# A nanobody against a cyclophilin-like protein from Actinobaculum

An aspartate at the end of a helix marks this site on a cyclophilin-like domain-containing protein from an unclassified Actinobaculum. Nearby, loops offer exposed backbone, and a leucine and a valine form a nonpolar patch.

Target sequence: MRQIKIVVNGEELSATLADNSSAQALAELLADGPITVEMEDYSGFEKVGDLGVTLPRNDTQISTEPGDLILYQGSNFVIYYGTNSWSLTRLGTIDDVSTQELQRILGTGAVTVELSLAQG

Starting nanobody: QVQLVESGGGLVQAEGSLRLSCLVSGDIFSTALVGWYRQAPGKQREFVARITRTGNTNYADSVRGRFTISKDNSKKTLYLQMGSLQPEDTAVYYCRLLYIETYWGQGTQVTVSS

Structure prediction before any mutation:
Amino acid sequence: MRQIKIVVNGEELSATLADNSSAQALAELLADGPITVEMEDYSGFEKVGDLGVTLPRNDTQISTEPGDLILYQGSNFVIYYGTNSWSLTRLGTIDDVSTQELQRILGTGAVTVELSLAQG
Amino acid sequence: QVQLVESGGGLVQAEGSLRLSCLVSGDIFSTALVGWYRQAPGKQREFVARITRTGNTNYADSVRGRFTISKDNSKKTLYLQMGSLQPEDTAVYYCRLLYIETYWGQGTQVTVSS
């Protein structure tokens, strides 16, 4: 399983990518360097931002958990800190973080998130 | 049908400059991620530079500070300004467009003589 690094509010999070073509496309993109995503809260349970690229979709009916990484409609990068049930593309899951710690790290309001491949 | 056509390659002496262009046919240029890759003889194709839909750029460490990527959405054209060229920059340079799928140009040769 490939891993990525997420930097937000000066904190570093590790995430494990899902095994699908959407997550693979993200990994291949990040192999060429990091991506910065400007994100904001949506509906009280997720951060959403424009990834700046359109990737393949693998939408299925899923129930999210805090820490889930989602590709919404091919170009929106989503970090869940709550739960939702919808037709979504799973990109991966943040490793080894509690819901409370994730919410603290993400904070309220807009954030700038940097995505990069974890050093192998 | 998306087509990418590179131009601007050629022979140049070390420390020289070239500007590459990539003309893209199709409506997806302004919404796609676009970039430049290169392949030297006997080597794997490598990343050079890219620019996202939102204008964010990234460069390979080997070209940072020497090359500048830009684009003009109205002309559907991607550019690579290459300065301080070295023999190690000799390669076929490919334009790449990513919108769901990847599209490649056929490449333009850049040769830097010592």

Residues are numbered sequentially along each chain, not by an antibody scheme. All structures and binding effects here come from computation, not measurement.

The aspartate, target D32, lies against binder framework residues Y37 and F47 and hydrogen-bonds to Y37. Each step edits the parent, the best design so far.

## Step 1: R50->L/R53->Q/N58->T

In the binder's CDR2, R50 hydrogen-bonds to the backbone of target L29, G33 and P34, R53 forms a salt bridge with target D50, and N58 bonds to the P34 backbone. With these edits, the binder is predicted to bind far more loosely. No reliable pose emerges. Lost polar contacts are a likely cause, though no single edit can be blamed.

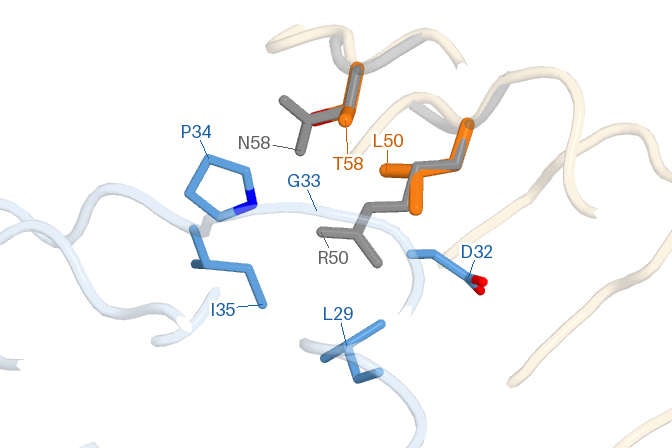
R50->L/N58->T laid onto the parent's pose, with old side chains gray, new ones orange, and target L29, D32, G33 and P34 blue. Each close-up shows one of several predicted models, with close polar atoms joined by dashes; the text counts only contacts that most of the models share.

## Step 2: N58->D/I100->F

Binder N58 bonds to target P34, while I100 in CDR3 rests on target T54 and pairs with its backbone. Predicted affinity, with the parent as reference, decreases sharply. The variant cannot be placed with confidence. Either a negative charge near backbone carbonyls or the bulky ring could be responsible.

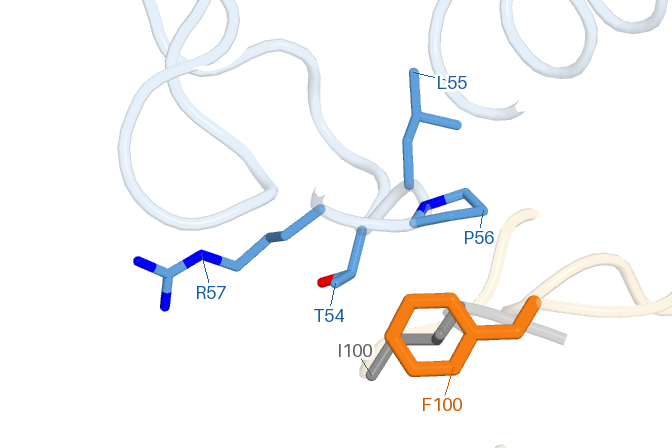
I100->F beside target T54, L55, P56 and R57.

## Step 3: T54->V

The binder's own T54, in CDR2, only grazes target D50 and G52. The variant's predicted affinity decreases. Valine presses against D50, and binder R53 loses its hydrogen bond to target T54. A nonpolar group probably makes a poor neighbor for the carboxylate.

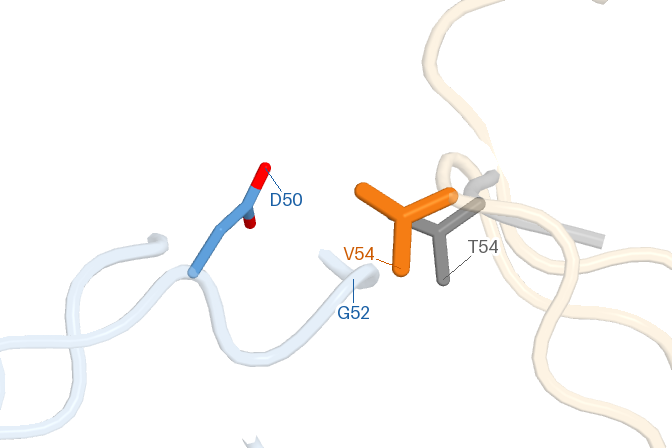
Binder T54->V beside target D50 and G52.

## Step 4: R50->Q

Besides bonding to the target backbone, binder R50 leans on target L29. With glutamine here, the binder is expected to bind much more loosely. Its position on the target is uncertain. Shorter and neutral, glutamine probably cannot span the carbonyls that arginine reaches.

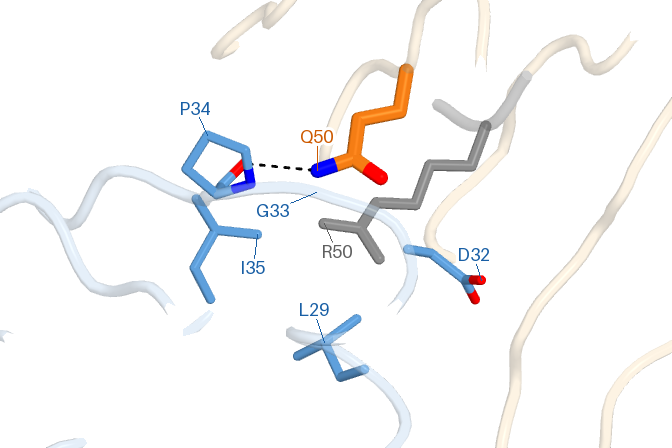
R50->Q near target L29, D32, G33 and P34.

## Step 5: L33->P

Binder L33, in CDR1, covers target L29 and V53. Computed affinity falls steeply relative to the parent. The model yields no dependable complex. Proline offers less nonpolar reach and lacks a backbone NH, so it may both uncover the patch and distort the binder.

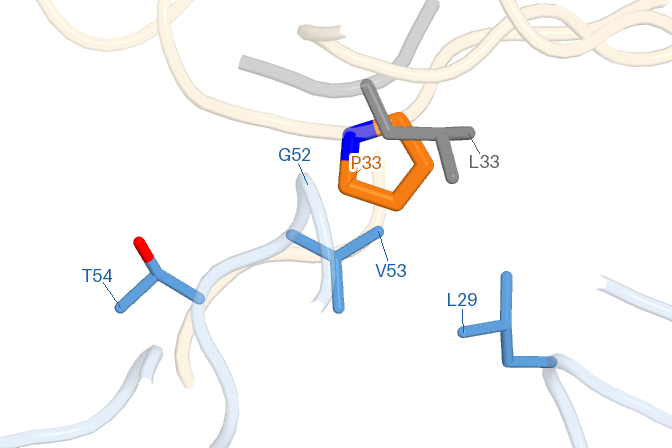
L33->P near target L29, G52 and V53.

## Step 6: Y99->L

Binder Y99, in CDR3, lies against target T54. The variant's predicted affinity is greatly reduced, and its pose is unresolved. The flat ring may support the loop, but its modest target contact does not explain so large a loss.

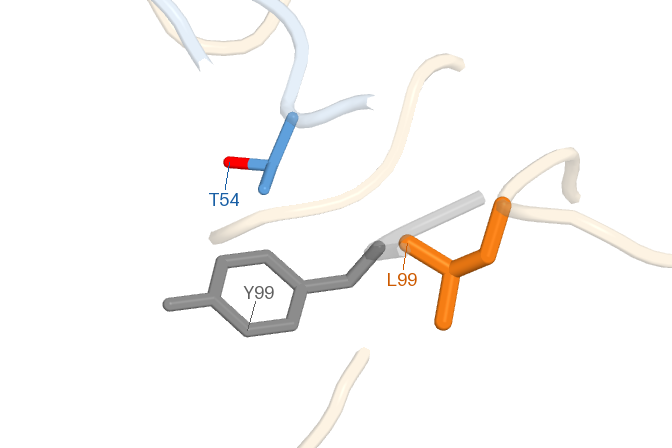
Y99->L beside target T54.

## Step 7: R50->M/L98->I/Y99->V

Binder R50 holds the target backbone, while L98 and Y99 touch target V53 and T54, respectively. This binder is predicted to attach far more weakly, with no trustworthy pose. Methionine's side chain cannot donate hydrogen bonds, which may be reason enough; the effects of the CDR3 edits cannot be separated.

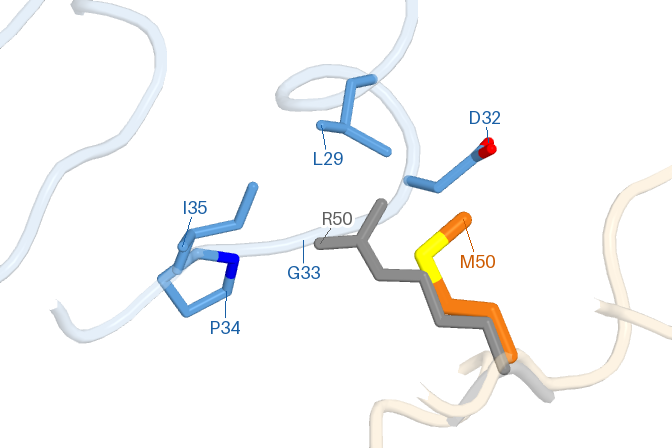
R50->M laid onto the parent's pose near target L29, G33 and P34.

## Step 8: I100->F

Binder I100, which sits against target T54, now changes alone. Modelled affinity drops far below the parent's, and no convincing complex forms. The ring seems to fit poorly where the backbones pair. This edit could account for step 2, leaving the effect of N58->D unknown.

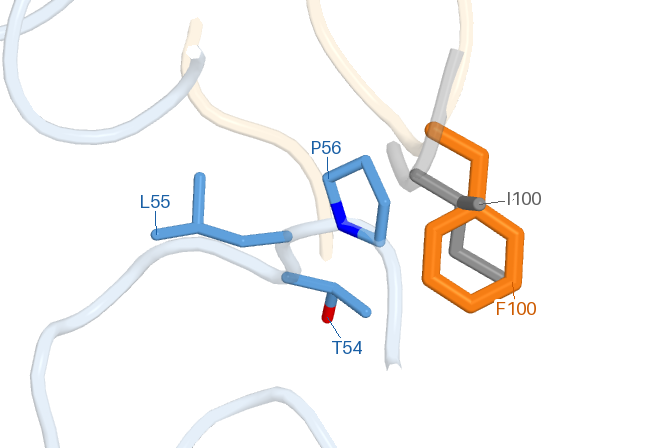
I100->F beside target T54, L55 and P56.

## Step 9: R50->K/N56->T

Binder R50 bridges target L29, G33 and P34, whereas N56 in CDR2 merely brushes target T36. The variant's expected affinity decreases. Lysine touches target D32 but keeps only the backbone bond to L29, T56 remains peripheral, and binder R53 loses its bond to target T54. Positive charge apparently replaces only part of what arginine supplies, although N56->T may contribute.

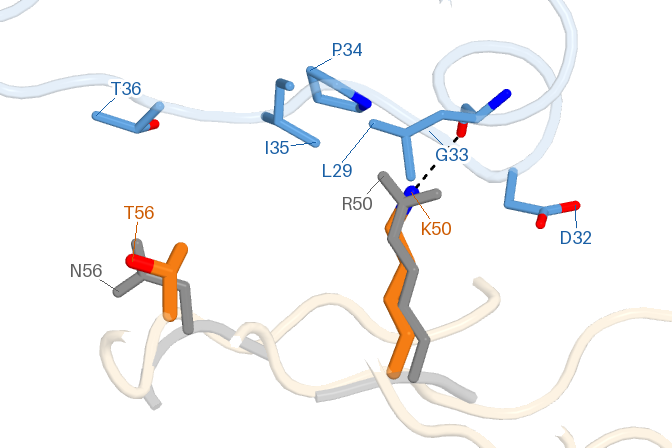
R50->K/N56->T near target L29, D32, P34 and T36.

## Step 10: R53->Q

Binder R53 pairs with target D50, lies along G52 with a backbone hydrogen bond, and bonds to target T54. With glutamine, the binder is predicted to bind far more loosely. No pose is secure, suggesting that the salt bridge helps anchor CDR2.

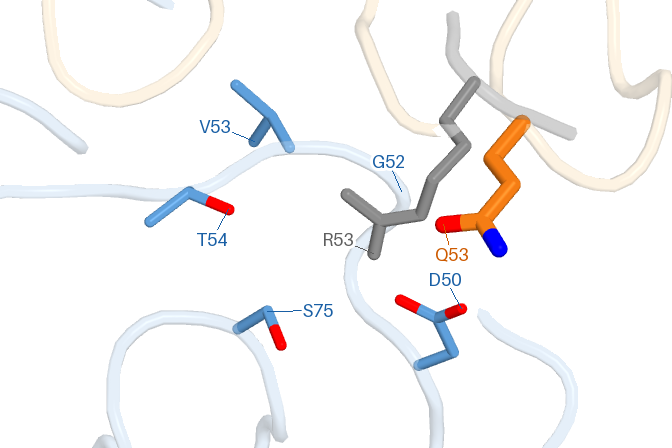
R53->Q near target D50, G52, T54 and S75.

## Step 11: R50->G/T52->S

Binder R50 grips the end of the target helix, and T52 touches target G52. Predicted affinity decreases greatly against the parent, and the contacts cannot be read reliably. Removing the arginine side chain is the likelier cause, given step 4. The starting design remains the parent.

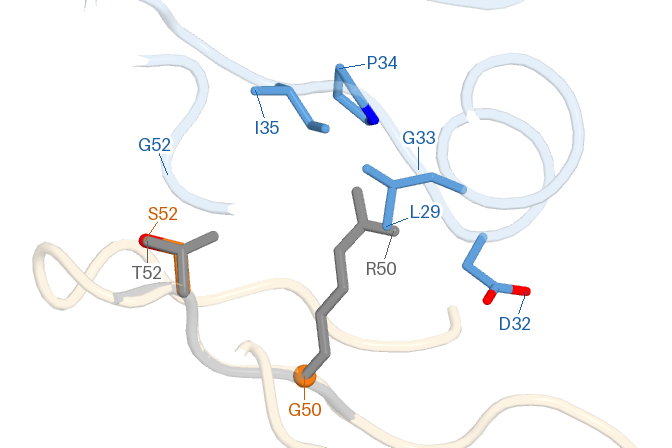
R50->G/T52->S laid onto the parent's pose near target L29, G33, P34 and G52.

## Step 12: N58->Y

Binder N58 hydrogen-bonds to the backbone of target P34. The variant's predicted affinity increases greatly, and it becomes the parent. Tyrosine trades that bond for packing against target G33 and P34, while binder R50 loses its bond to L29. Glycine and proline probably offer a good shelf for an aromatic ring.

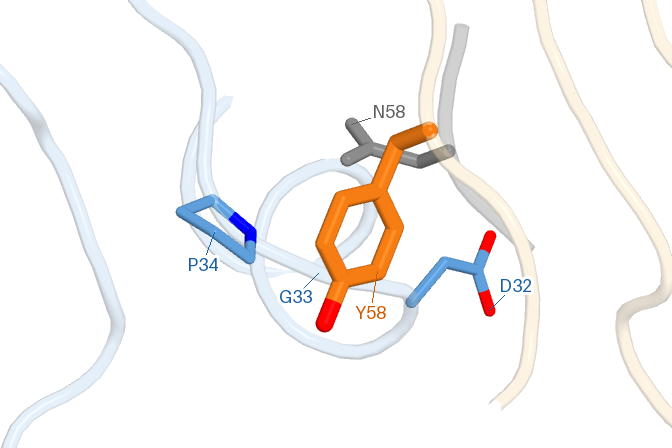
N58->Y beside target D32, G33 and P34.

## Step 13: R53->K

Binder R53 still engages target D50, G52 and T54. With lysine, the binder is modelled as binding more loosely than the parent. The salt bridge and G52 contacts survive, but a hydrogen bond moves from target T54 to S75. Charge seems to preserve the pose, while arginine's shape fits better.

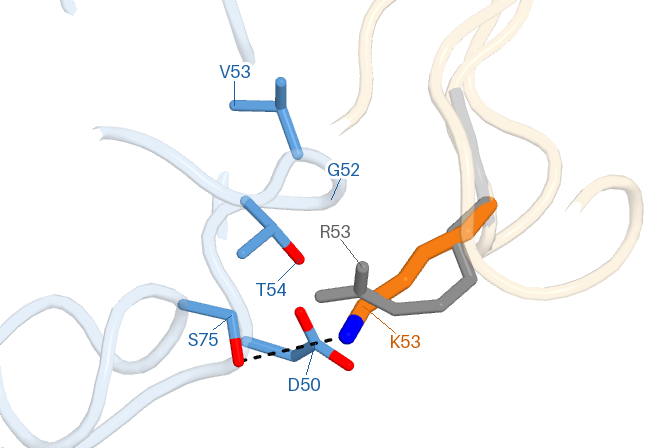
R53->K near target D50, G52, T54 and S75.

## Step 14: L98->G/I100->Y

Binder L98 touches target V53, and I100 now contacts target T54 and P56. Computed affinity declines steeply from the parent's, with no credible pose. Tyrosine may fit as poorly as phenylalanine, while glycine removes packing and may loosen CDR3.

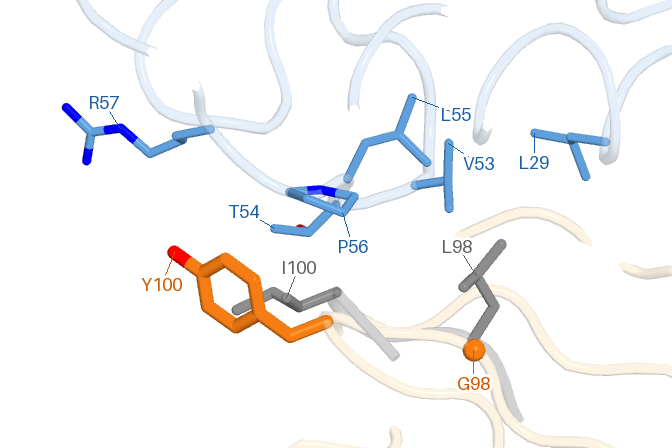
L98->G/I100->Y laid onto the parent's pose near target L29, V53, T54 and P56.

## Step 15: N56->Q/I100->V

Binder N56 scarcely reaches target T36, and I100 lies against target T54 and P56. The variant's predicted affinity increases, and both edits are kept. Glutamine meets T36 and bonds to its backbone; valine retains the T54 backbone bond and the P56 contact. Binder R50 regains its bond to target L29, while binder R96 loses a salt bridge with D32. Glutamine's extra reach plausibly helps, but neither edit is tested alone.

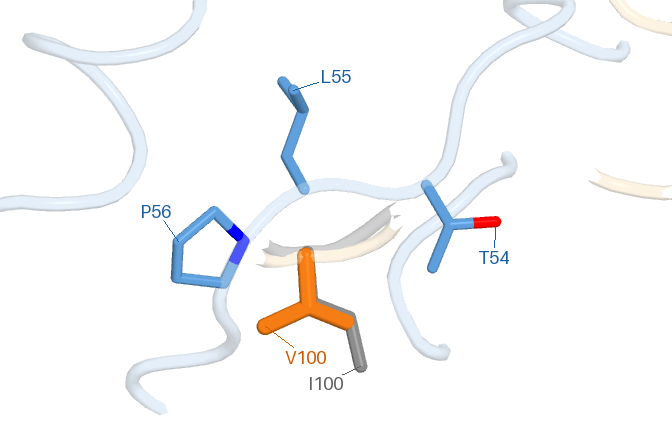
I100->V beside target T54, L55 and P56.

## Step 16: I28->L/Y58->N/L98->Y

Binder I28, in CDR1, makes no lasting target contact, Y58 covers target D32, G33 and P34, and L98 touches V53. With these edits, the binder is predicted to bind more tightly, and all are kept. Y98 spreads across target L29, V53 and L55, N58 touches G33 and bonds to the P34 backbone again, and L28 stays unengaged. Binder R96 recovers its salt bridge, while R50 shifts its packing from L29 to D32 and loses its P34 bond. Broader coverage by Y98 may outweigh giving up Y58, though the edits are not isolated.

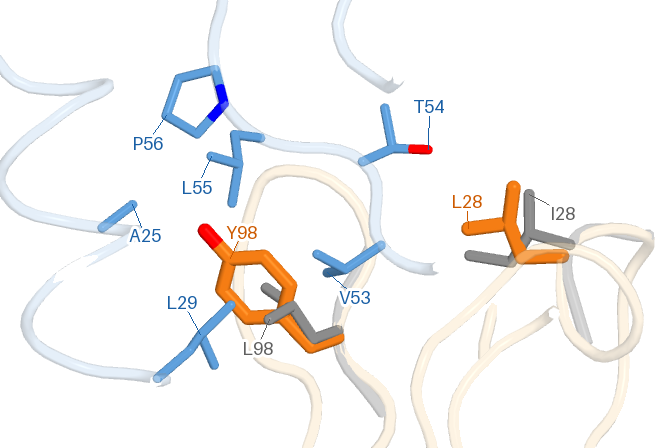
L98->Y/I28->L with target A25, L29, V53 and L55.

## The resulting design

The step 16 design is the best overall, with predicted binding far stronger than at the start and a confidently modelled interface. Its net edits are I28->L/N56->Q/L98->Y/I100->V.

Final sequence: QVQLVESGGGLVQAEGSLRLSCLVSGDLFSTALVGWYRQAPGKQREFVARITRTGQTNYADSVRGRFTISKDNSKKTLYLQMGSLQPEDTAVYYCRLYYVETYWGQGTQVTVSS

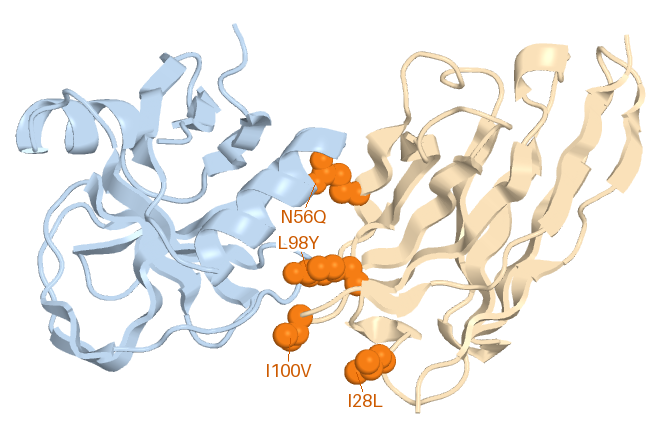
The final complex, with the target pale blue, the binder pale orange, and side chains that differ from the start as orange spheres.

## What this target wants

The predictions favor arginine at binder position 50, for the backbone around target L29 and G33, and at 53, for target D50. Binder L33 and Y99 also appear important, against target V53 and T54. Binder Y37, F47 and R96 surround target D32, though they are never varied.

At binder position 58, tyrosine is strongly favored as a single edit, yet asparagine serves in the best design. Glutamine at 56, tyrosine at 98 and a compact valine at 100 are favored as parts of combined edits.

The predictions argue against shortening or neutralizing either anchoring arginine, and against proline at binder position 33, valine at 54, leucine at 99 or an aromatic ring at 100.